Student: Which surface does this nanobody cover on its target, a helix-turn-helix transcriptional regulator from Hyphobacterium?

The target sequence is MTPDFLLTPKQAARYLNLAEISLAKWRVDGTGPEYFKLGRAVRYRVDSLDAWLEERLQRSTSETRPANR

The starting nanobody is QVQLQESGGGLVQAGGSLRLSCAASGRTSSLRAMGWFRQAPGKEREFVAAVLLRVGLTYYADSVKGRFTISRDNAKNTVFLQMNSLKPEDTAVYYCAGQGYGERYFSVESINYWGKGTQVTVSS

Predicted starting complex, target first:
Amino acid sequence: MTPDFLLTPKQAARYLNLAEISLAKWRVDGTGPEYFKLGRAVRYRVDSLDAWLEERLQRSTSETRPANR
Amino acid sequence: QVQLQESGGGLVQAGGSLRLSCAASGRTSSLRAMGWFRQAPGKEREFVAAVLLRVGLTYYADSVKGRFTISRDNAKNTVFLQMNSLKPEDTAVYYCAGQGYGERYFSVESINYWGKGTQVTVSS
């Protein structure tokens, strides 16, 4: 059996080192990490959080230049 | 680049206890999760327990729930596996496993770093 790491909004905020209210705002805006609902409960997969961070890292390093050595 | 070193294995009677340790060194900030797998002779390596390092969430194989506890030292580079109520079927080589970011599952195929393994033998 392989575990599927599912996090509550509070745990996800701690994982990302962000405020929980930021995640809540982004759920409304449609701009944050992917999430899903189990009934009324919001859950985040850890790989979705990782992917969202990776996308942000690529944008923040938009000065990526062609290899020159 | 992470190196994992297990310790704490040995011979124990059924019903007994052992505590395994795994010390991580190197670029330990690259680790998202650590855990344990085990492999008995003639069997495939199987999941035992894992911890998601940043939040401390723990996961266990059904066969060890209630008997084994994975924990992490606050110094953050060592995980432990407390094994209670040991049974002969727990006999195996136990491997520490470390996983980086981006993987969905904690599976043999997604593990980036393996320890050398430590033998646990439970006699009846």

Tutor: It covers the target's N-terminal loop, Thr2 to Leu7, a helix bearing Gln11, Arg14 and Tyr15, and a stretch containing Arg45, Val46, Asp47 and Asp50. Numbering is sequential along each chain, rather than by an antibody scheme. Every structure and binding outcome here is computed, not measured.

Student: What happens when the nanobody carries Arg32Lys/Arg54Ile?

Tutor: Binding is predicted to weaken, and the mutant has no reliable pose. Arg32 in CDR1 forms a salt bridge with target Asp50 and lies against Phe5, Tyr15 and Val46, while Arg54 in CDR2 hydrogen-bonds to the target's Tyr15 backbone. Lysine keeps the charge but has less reach, and isoleucine cannot make that hydrogen bond. This pair cannot tell us which matters.

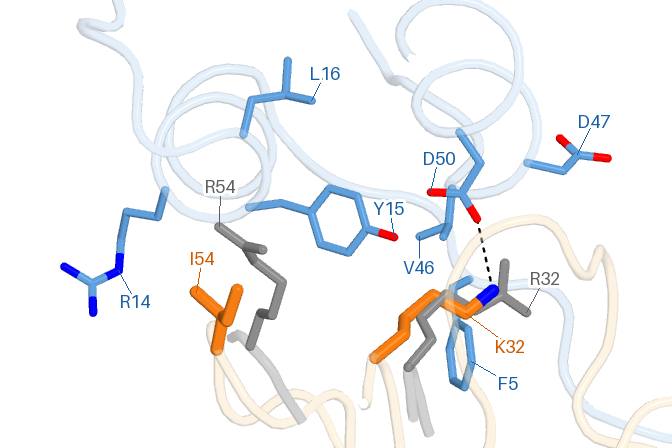
Arg32Lys/Arg54Ile near target Phe5, Tyr15, Val46 and Asp50, with old side chains gray, new ones orange and target residues blue. Throughout, dashed lines are the polar contacts of just the one model drawn; a bond that most other predictions lack is treated as absent in the text.

Student: Back on the starting design, what about Ala50Pro/Ser107Asp?

Tutor: That is a predicted gain, making this mutant the current lead. Pro50 in CDR2 reaches target Phe5, where alanine had no consistent contact, while CDR3's Asp107 only grazes target Thr2, which serine rested against. Binder Tyr59 also gains hydrogen bonds to the target backbone at Asp4 and Leu6. Better seating on the loop may help, but neither mutation can be credited separately.

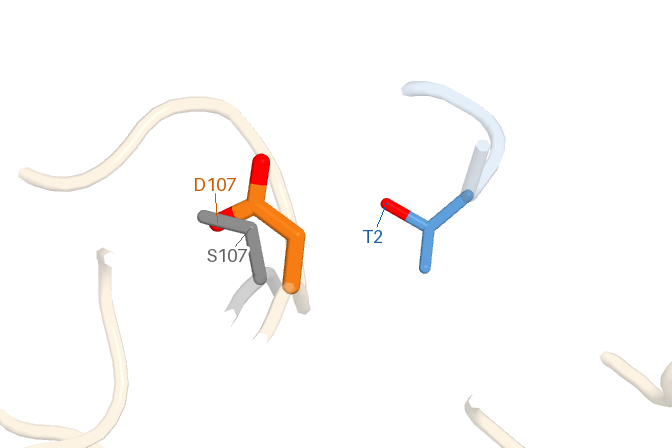
Ser107Asp beside target Thr2.

Student: And adding Pro50Phe/Tyr101Val?

Tutor: The predicted loss is large, with no dependable pose. Pro50 touches target Phe5, and Tyr101 in CDR3 lies against target Asp50. Phenylalanine might crowd the first spot, and valine might fall short of the second.

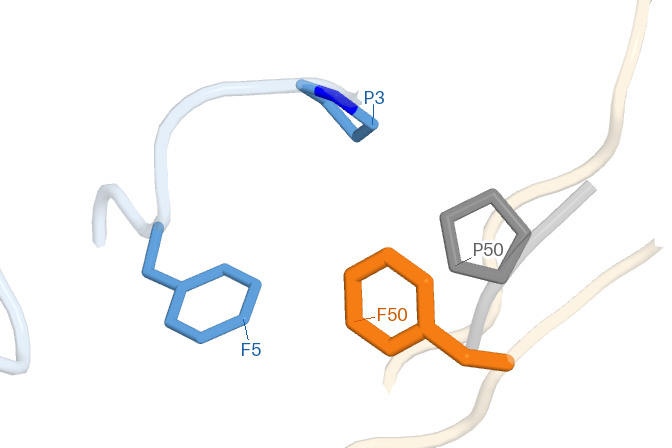
Pro50Phe with target Pro3 and Phe5.

Student: How does Tyr59Ile fare alone?

Tutor: It is predicted to strengthen binding and joins the current lead. This CDR2 tyrosine contacts target Pro3, Asp4 and Phe5 and makes those two backbone hydrogen bonds. Isoleucine keeps only the contacts with Pro3 and Phe5. I infer that a compact hydrocarbon suits these nonpolar rings well enough to make the hydrogen bonds dispensable.

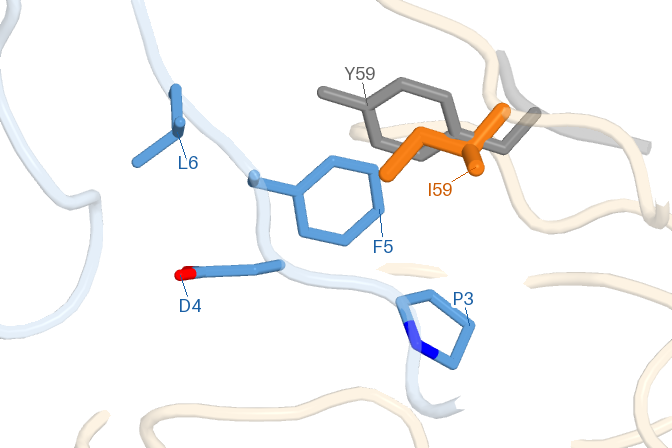
Tyr59Ile along target Pro3, Asp4, Phe5 and Leu6.

Student: What follows from Pro50Ala/Arg54Ile?

Tutor: The mutant is predicted to bind more tightly, so the current lead now carries Arg54Ile, Tyr59Ile and Ser107Asp. The restored Ala50 hardly reaches target Phe5, whereas proline had settled against both Pro3 and Phe5. Ile54 gives up the backbone hydrogen bond but still rests on target Tyr15. An uncharged neighbor may suit that ring, especially with target Arg14 nearby, though the two mutations share the result.

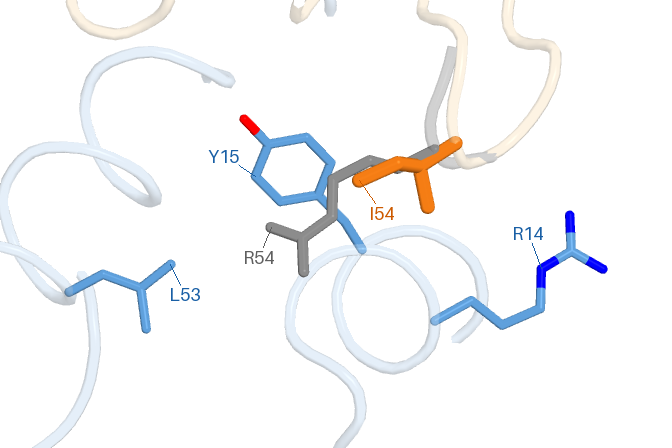
Arg54Ile near target Arg14 and Tyr15.

Student: What does Leu57Asn/Ile59Leu do?

Tutor: It is computed to be strongly unfavorable. Leu57 in CDR2 covers target Phe5 and Leu7; asparagine keeps Leu7 and hydrogen-bonds to Gln11, but leaves Phe5. Leu59 retains isoleucine's contacts and adds target Asp4. A polar amide on a greasy patch is a plausible cost, although the altered branching at 59 could contribute.

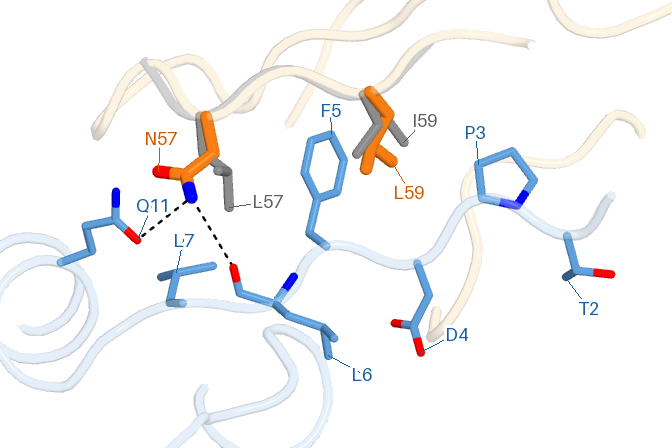
Leu57Asn/Ile59Leu with target Pro3, Asp4, Phe5, Leu7 and Gln11.

Student: And in CDR3, Arg104Leu/Phe106Tyr?

Tutor: Binding is predicted to weaken sharply, and the nanobody's placement becomes uncertain. Arg104 forms a salt bridge with target Asp4 and lies against Asp47 and the like-charged Arg45. Leucine offers those acids no charge. Phe106 merely brushes target Thr2 and Phe5, so I suspect the arginine's removal, without excluding tyrosine's added hydroxyl.

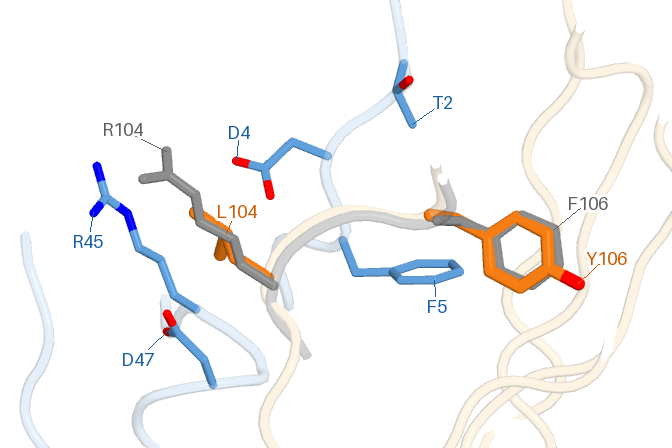
Arg104Leu/Phe106Tyr near target Thr2, Asp4, Phe5, Arg45 and Asp47.

Student: Suppose two original residues return, with Ile54Arg/Ile59Tyr?

Tutor: That brings a large predicted loss. Arg54 still touches target Tyr15, and Tyr59 still touches Pro3 and Phe5, but neither recovers its earlier hydrogen bonds. Binder Leu52 also loses target Tyr15, and binder Leu57 loses Phe5. The larger, more polar residues seem to disturb their neighbors' fit.

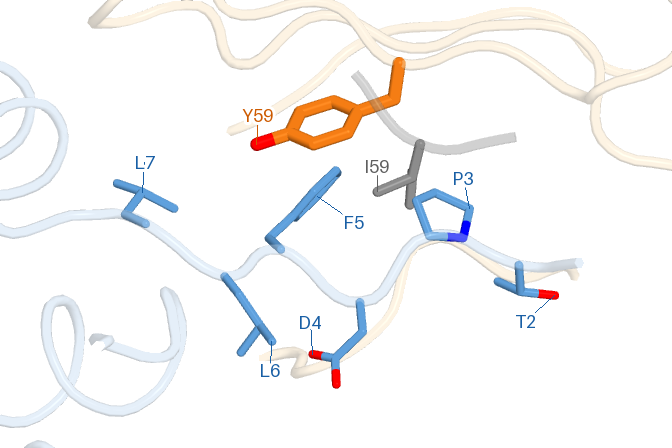
Ile59Tyr beside the target loop from Thr2 to Leu7.

Student: What about Val55Asp/Gly102Lys?

Tutor: This mutant is predicted to bind far more weakly and finds no trustworthy pose. Val55 in CDR2 rests on target Arg14 and Tyr15, while the backbone of CDR3's Gly102 hydrogen-bonds to target Asp50. The new charges look complementary, but aspartate sacrifices a nonpolar contact, and lysine may not fit where glycine does.

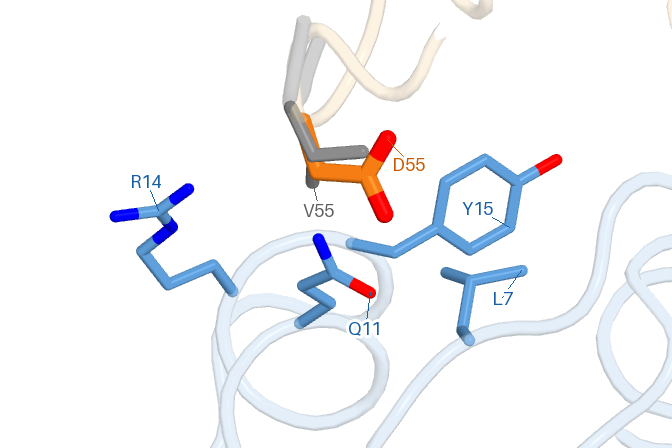
Val55Asp laid onto the current lead's pose, near target Leu7, Gln11, Arg14 and Tyr15.

Student: How about Arg32Pro/Arg104Gly?

Tutor: The pair is computed to be highly unfavorable, leaving the pose unresolved. It removes both salt bridges, from Arg32 to target Asp50 and from Arg104 to target Asp4. Proline and glycine could also change the shape and flexibility of their loops, so charge need not be the whole explanation.

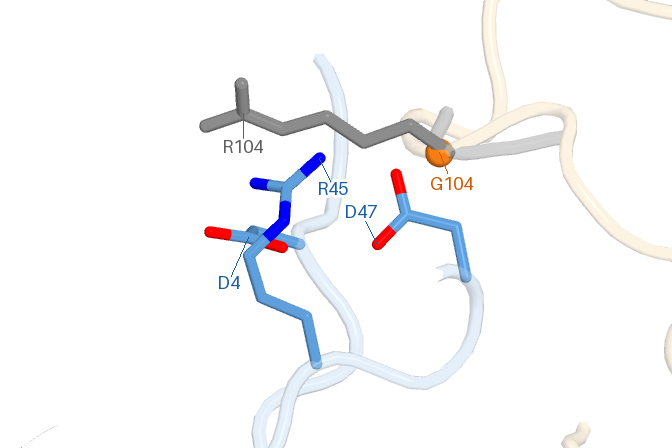
Arg104Gly with target Asp4, Arg45 and Asp47.

Student: What is the effect of Phe106Met?

Tutor: It gives a predicted loss. Where phenylalanine only skims target Thr2 and Phe5, methionine contacts Pro3 and forms a backbone-to-backbone hydrogen bond with it. Framework residue Phe47 loses target Thr2, but overall the contacts do not explain the result.

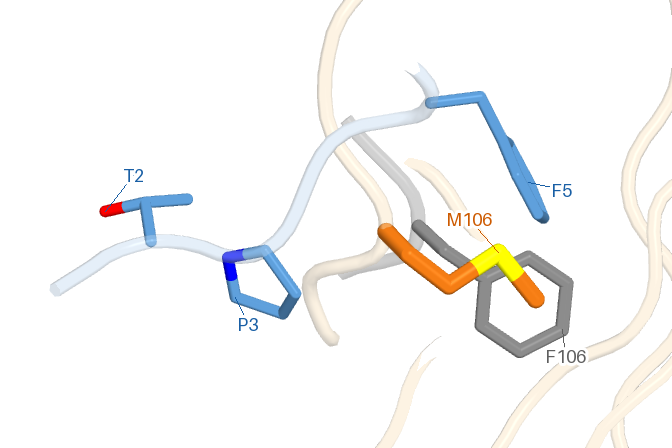
Phe106Met near target Thr2, Pro3 and Phe5.

Student: And Ala33Leu, in CDR1?

Tutor: It is predicted to weaken binding greatly, and no convincing pose emerges. Ala33 already meets target Phe5 with just a methyl group. Leucine is also nonpolar, so the likely problem is too little room.

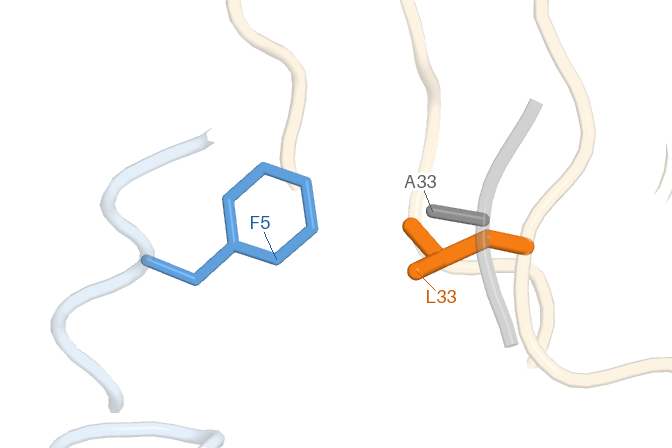
Ala33Leu beside target Phe5.

Student: Where does Val55Ile/Tyr105Phe leave us?

Tutor: With a large predicted loss. Ile55 keeps target Arg14 and Tyr15, adding Leu7 and a backbone hydrogen bond to Arg14. In CDR3, Tyr105 only lightly touches target Thr2, Pro3 and Asp4, whereas Phe105 contacts Phe5 and hydrogen-bonds through its backbone to Asp47. Those new partners suggest that the loop shifts, but the contacts give no clear reason for the loss.

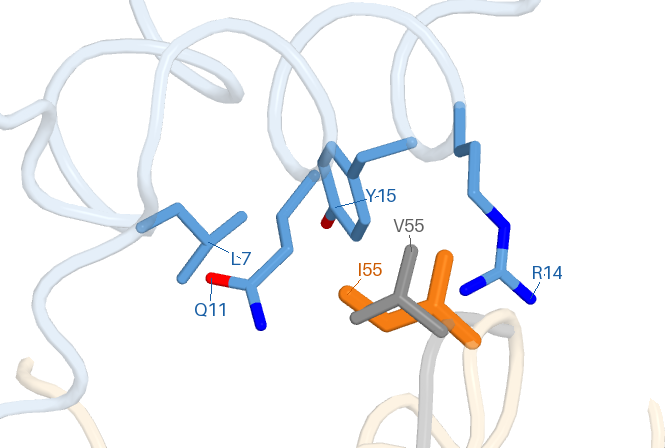
Val55Ile with target Leu7, Gln11, Arg14 and Tyr15.

Student: What happens with Arg32Asp/Asp107Glu?

Tutor: Much weaker binding is predicted, without a settled pose. Aspartate at 32 replaces the salt-bridge partner of target Asp50 with a like charge, and is short for covering target Tyr15 and Val46. That seems a likelier cause than lengthening Asp107, which scarcely meets target Thr2.

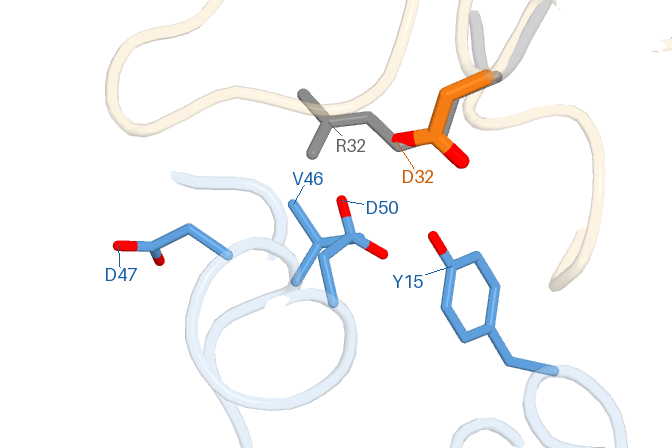
Arg32Asp laid onto the current lead's pose, near target Tyr15, Val46, Asp47 and Asp50.

Student: How does Leu52Ile compare?

Tutor: It is computed to be unfavorable. Leu52 in CDR2 nestles among target Phe5, Leu7, Tyr15 and Val46. Isoleucine loses Leu7, and binder Ala50 takes over a Phe5 contact from Ala33. The two side chains are the same size, so branching closer to the backbone probably spoils the fit.

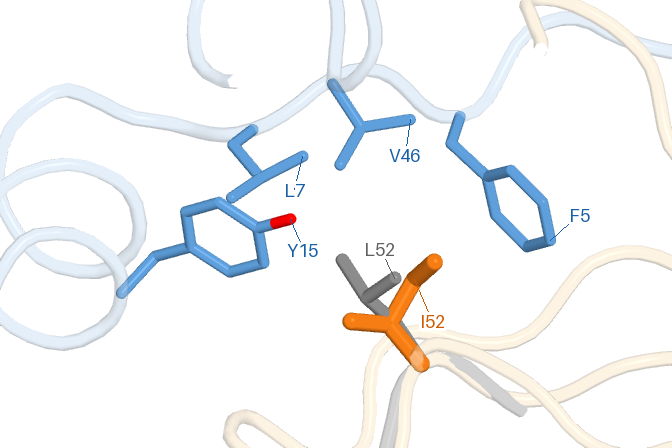
Leu52Ile among target Phe5, Leu7, Tyr15 and Val46.

Student: And Val55Ile by itself?

Tutor: Predicted binding is essentially unchanged, so the current lead keeps valine. Isoleucine adds target Leu7, Gln11 and a backbone hydrogen bond to Arg14, while binder Arg104 loses its salt bridge with target Asp4. These changes may offset each other. The earlier double mutant's loss therefore points to Tyr105Phe, alone or in combination.

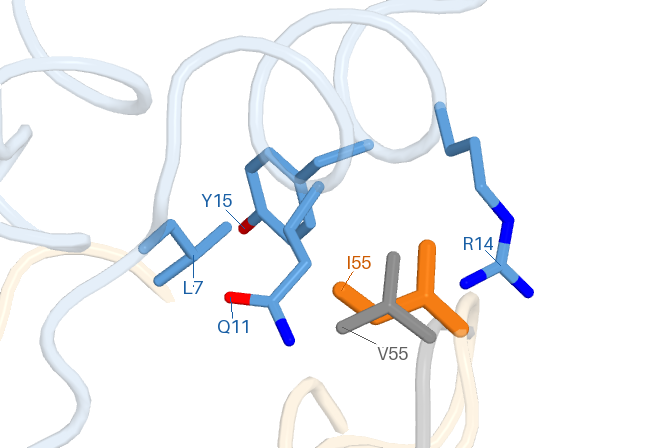
Val55Ile near target Leu7, Gln11, Arg14 and Tyr15.

Student: What does Leu52Phe do?

Tutor: The predicted loss is severe, and the mutant cannot be placed reliably. An aromatic ring might seem a match for target Phe5 and Tyr15, but leucine already reaches both, plus Leu7 and Val46. Together with the isoleucine result, this suggests a site selective for shape as well as greasiness.

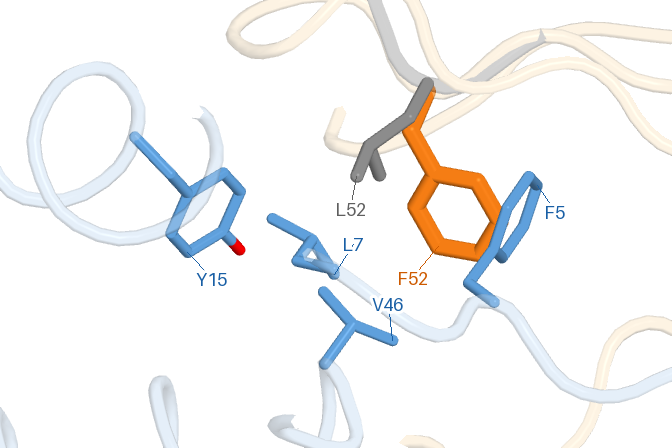
Leu52Phe laid onto the current lead's pose, among target Phe5, Leu7, Tyr15 and Val46.

Student: And Ile59Tyr/Tyr101Pro?

Tutor: That mutant is predicted to bind much more weakly. Tyr59 keeps target Pro3 and Phe5, but Pro101 touches only Asp50, whereas tyrosine also reaches Tyr15 in the current lead. Binder Leu52 loses target Tyr15 too, and binder Leu57 loses Leu7. Poorer nonpolar coverage may be responsible, and either mutation could contribute.

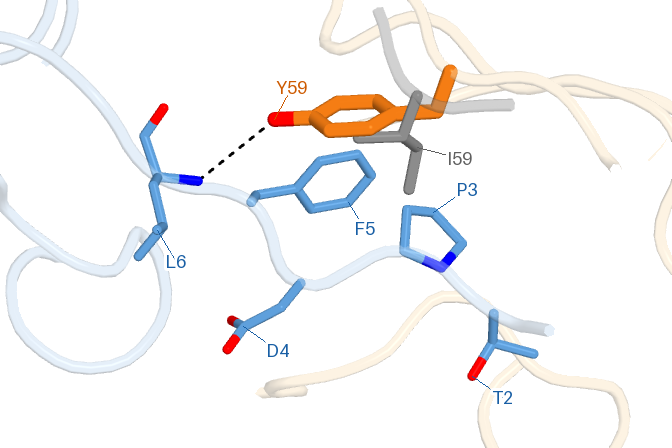
Ile59Tyr along target Thr2 to Leu6.

Student: Which design comes out best overall?

Tutor: The one carrying Arg54Ile/Tyr59Ile/Ser107Asp, which has a confidently modelled interface and is predicted to bind far more tightly than the start. Of these mutations, only Tyr59Ile is assessed alone.

Its sequence is QVQLQESGGGLVQAGGSLRLSCAASGRTSSLRAMGWFRQAPGKEREFVAAVLLIVGLTIYADSVKGRFTISRDNAKNTVFLQMNSLKPEDTAVYYCAGQGYGERYFDVESINYWGKGTQVTVSS

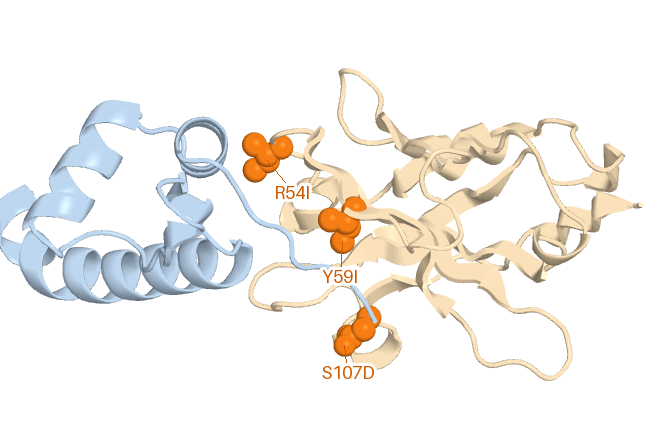
The final complex, with the target pale blue, the nanobody pale orange and side chains that differ from the start as orange spheres.

Student: So what does this target want from a binder?

Tutor: The predictions favor closely fitted nonpolar side chains over target Pro3, Phe5, Leu7, Tyr15 and Val46. On the binder, that means leucine at 52, a small alanine at 33, isoleucine at 59, and valine or isoleucine at 55. Ile54 and Leu57 fit the same pattern, though their evidence comes from paired mutations.

Around that patch, the predictions favor keeping binder Arg32 opposite target Asp50, Arg104 near target Asp4 and Asp47, and Tyr101 and Gly102 beside target Asp50, again on paired evidence. Tyr105 and Phe106 also seem worth keeping despite their light contacts. The changes to avoid are extra bulk at 33 or 52, altered branching at 52, and probably polar replacements at 55 or 57 or removal of those two arginines. An added contact or hydrogen bond does not by itself bring a predicted gain.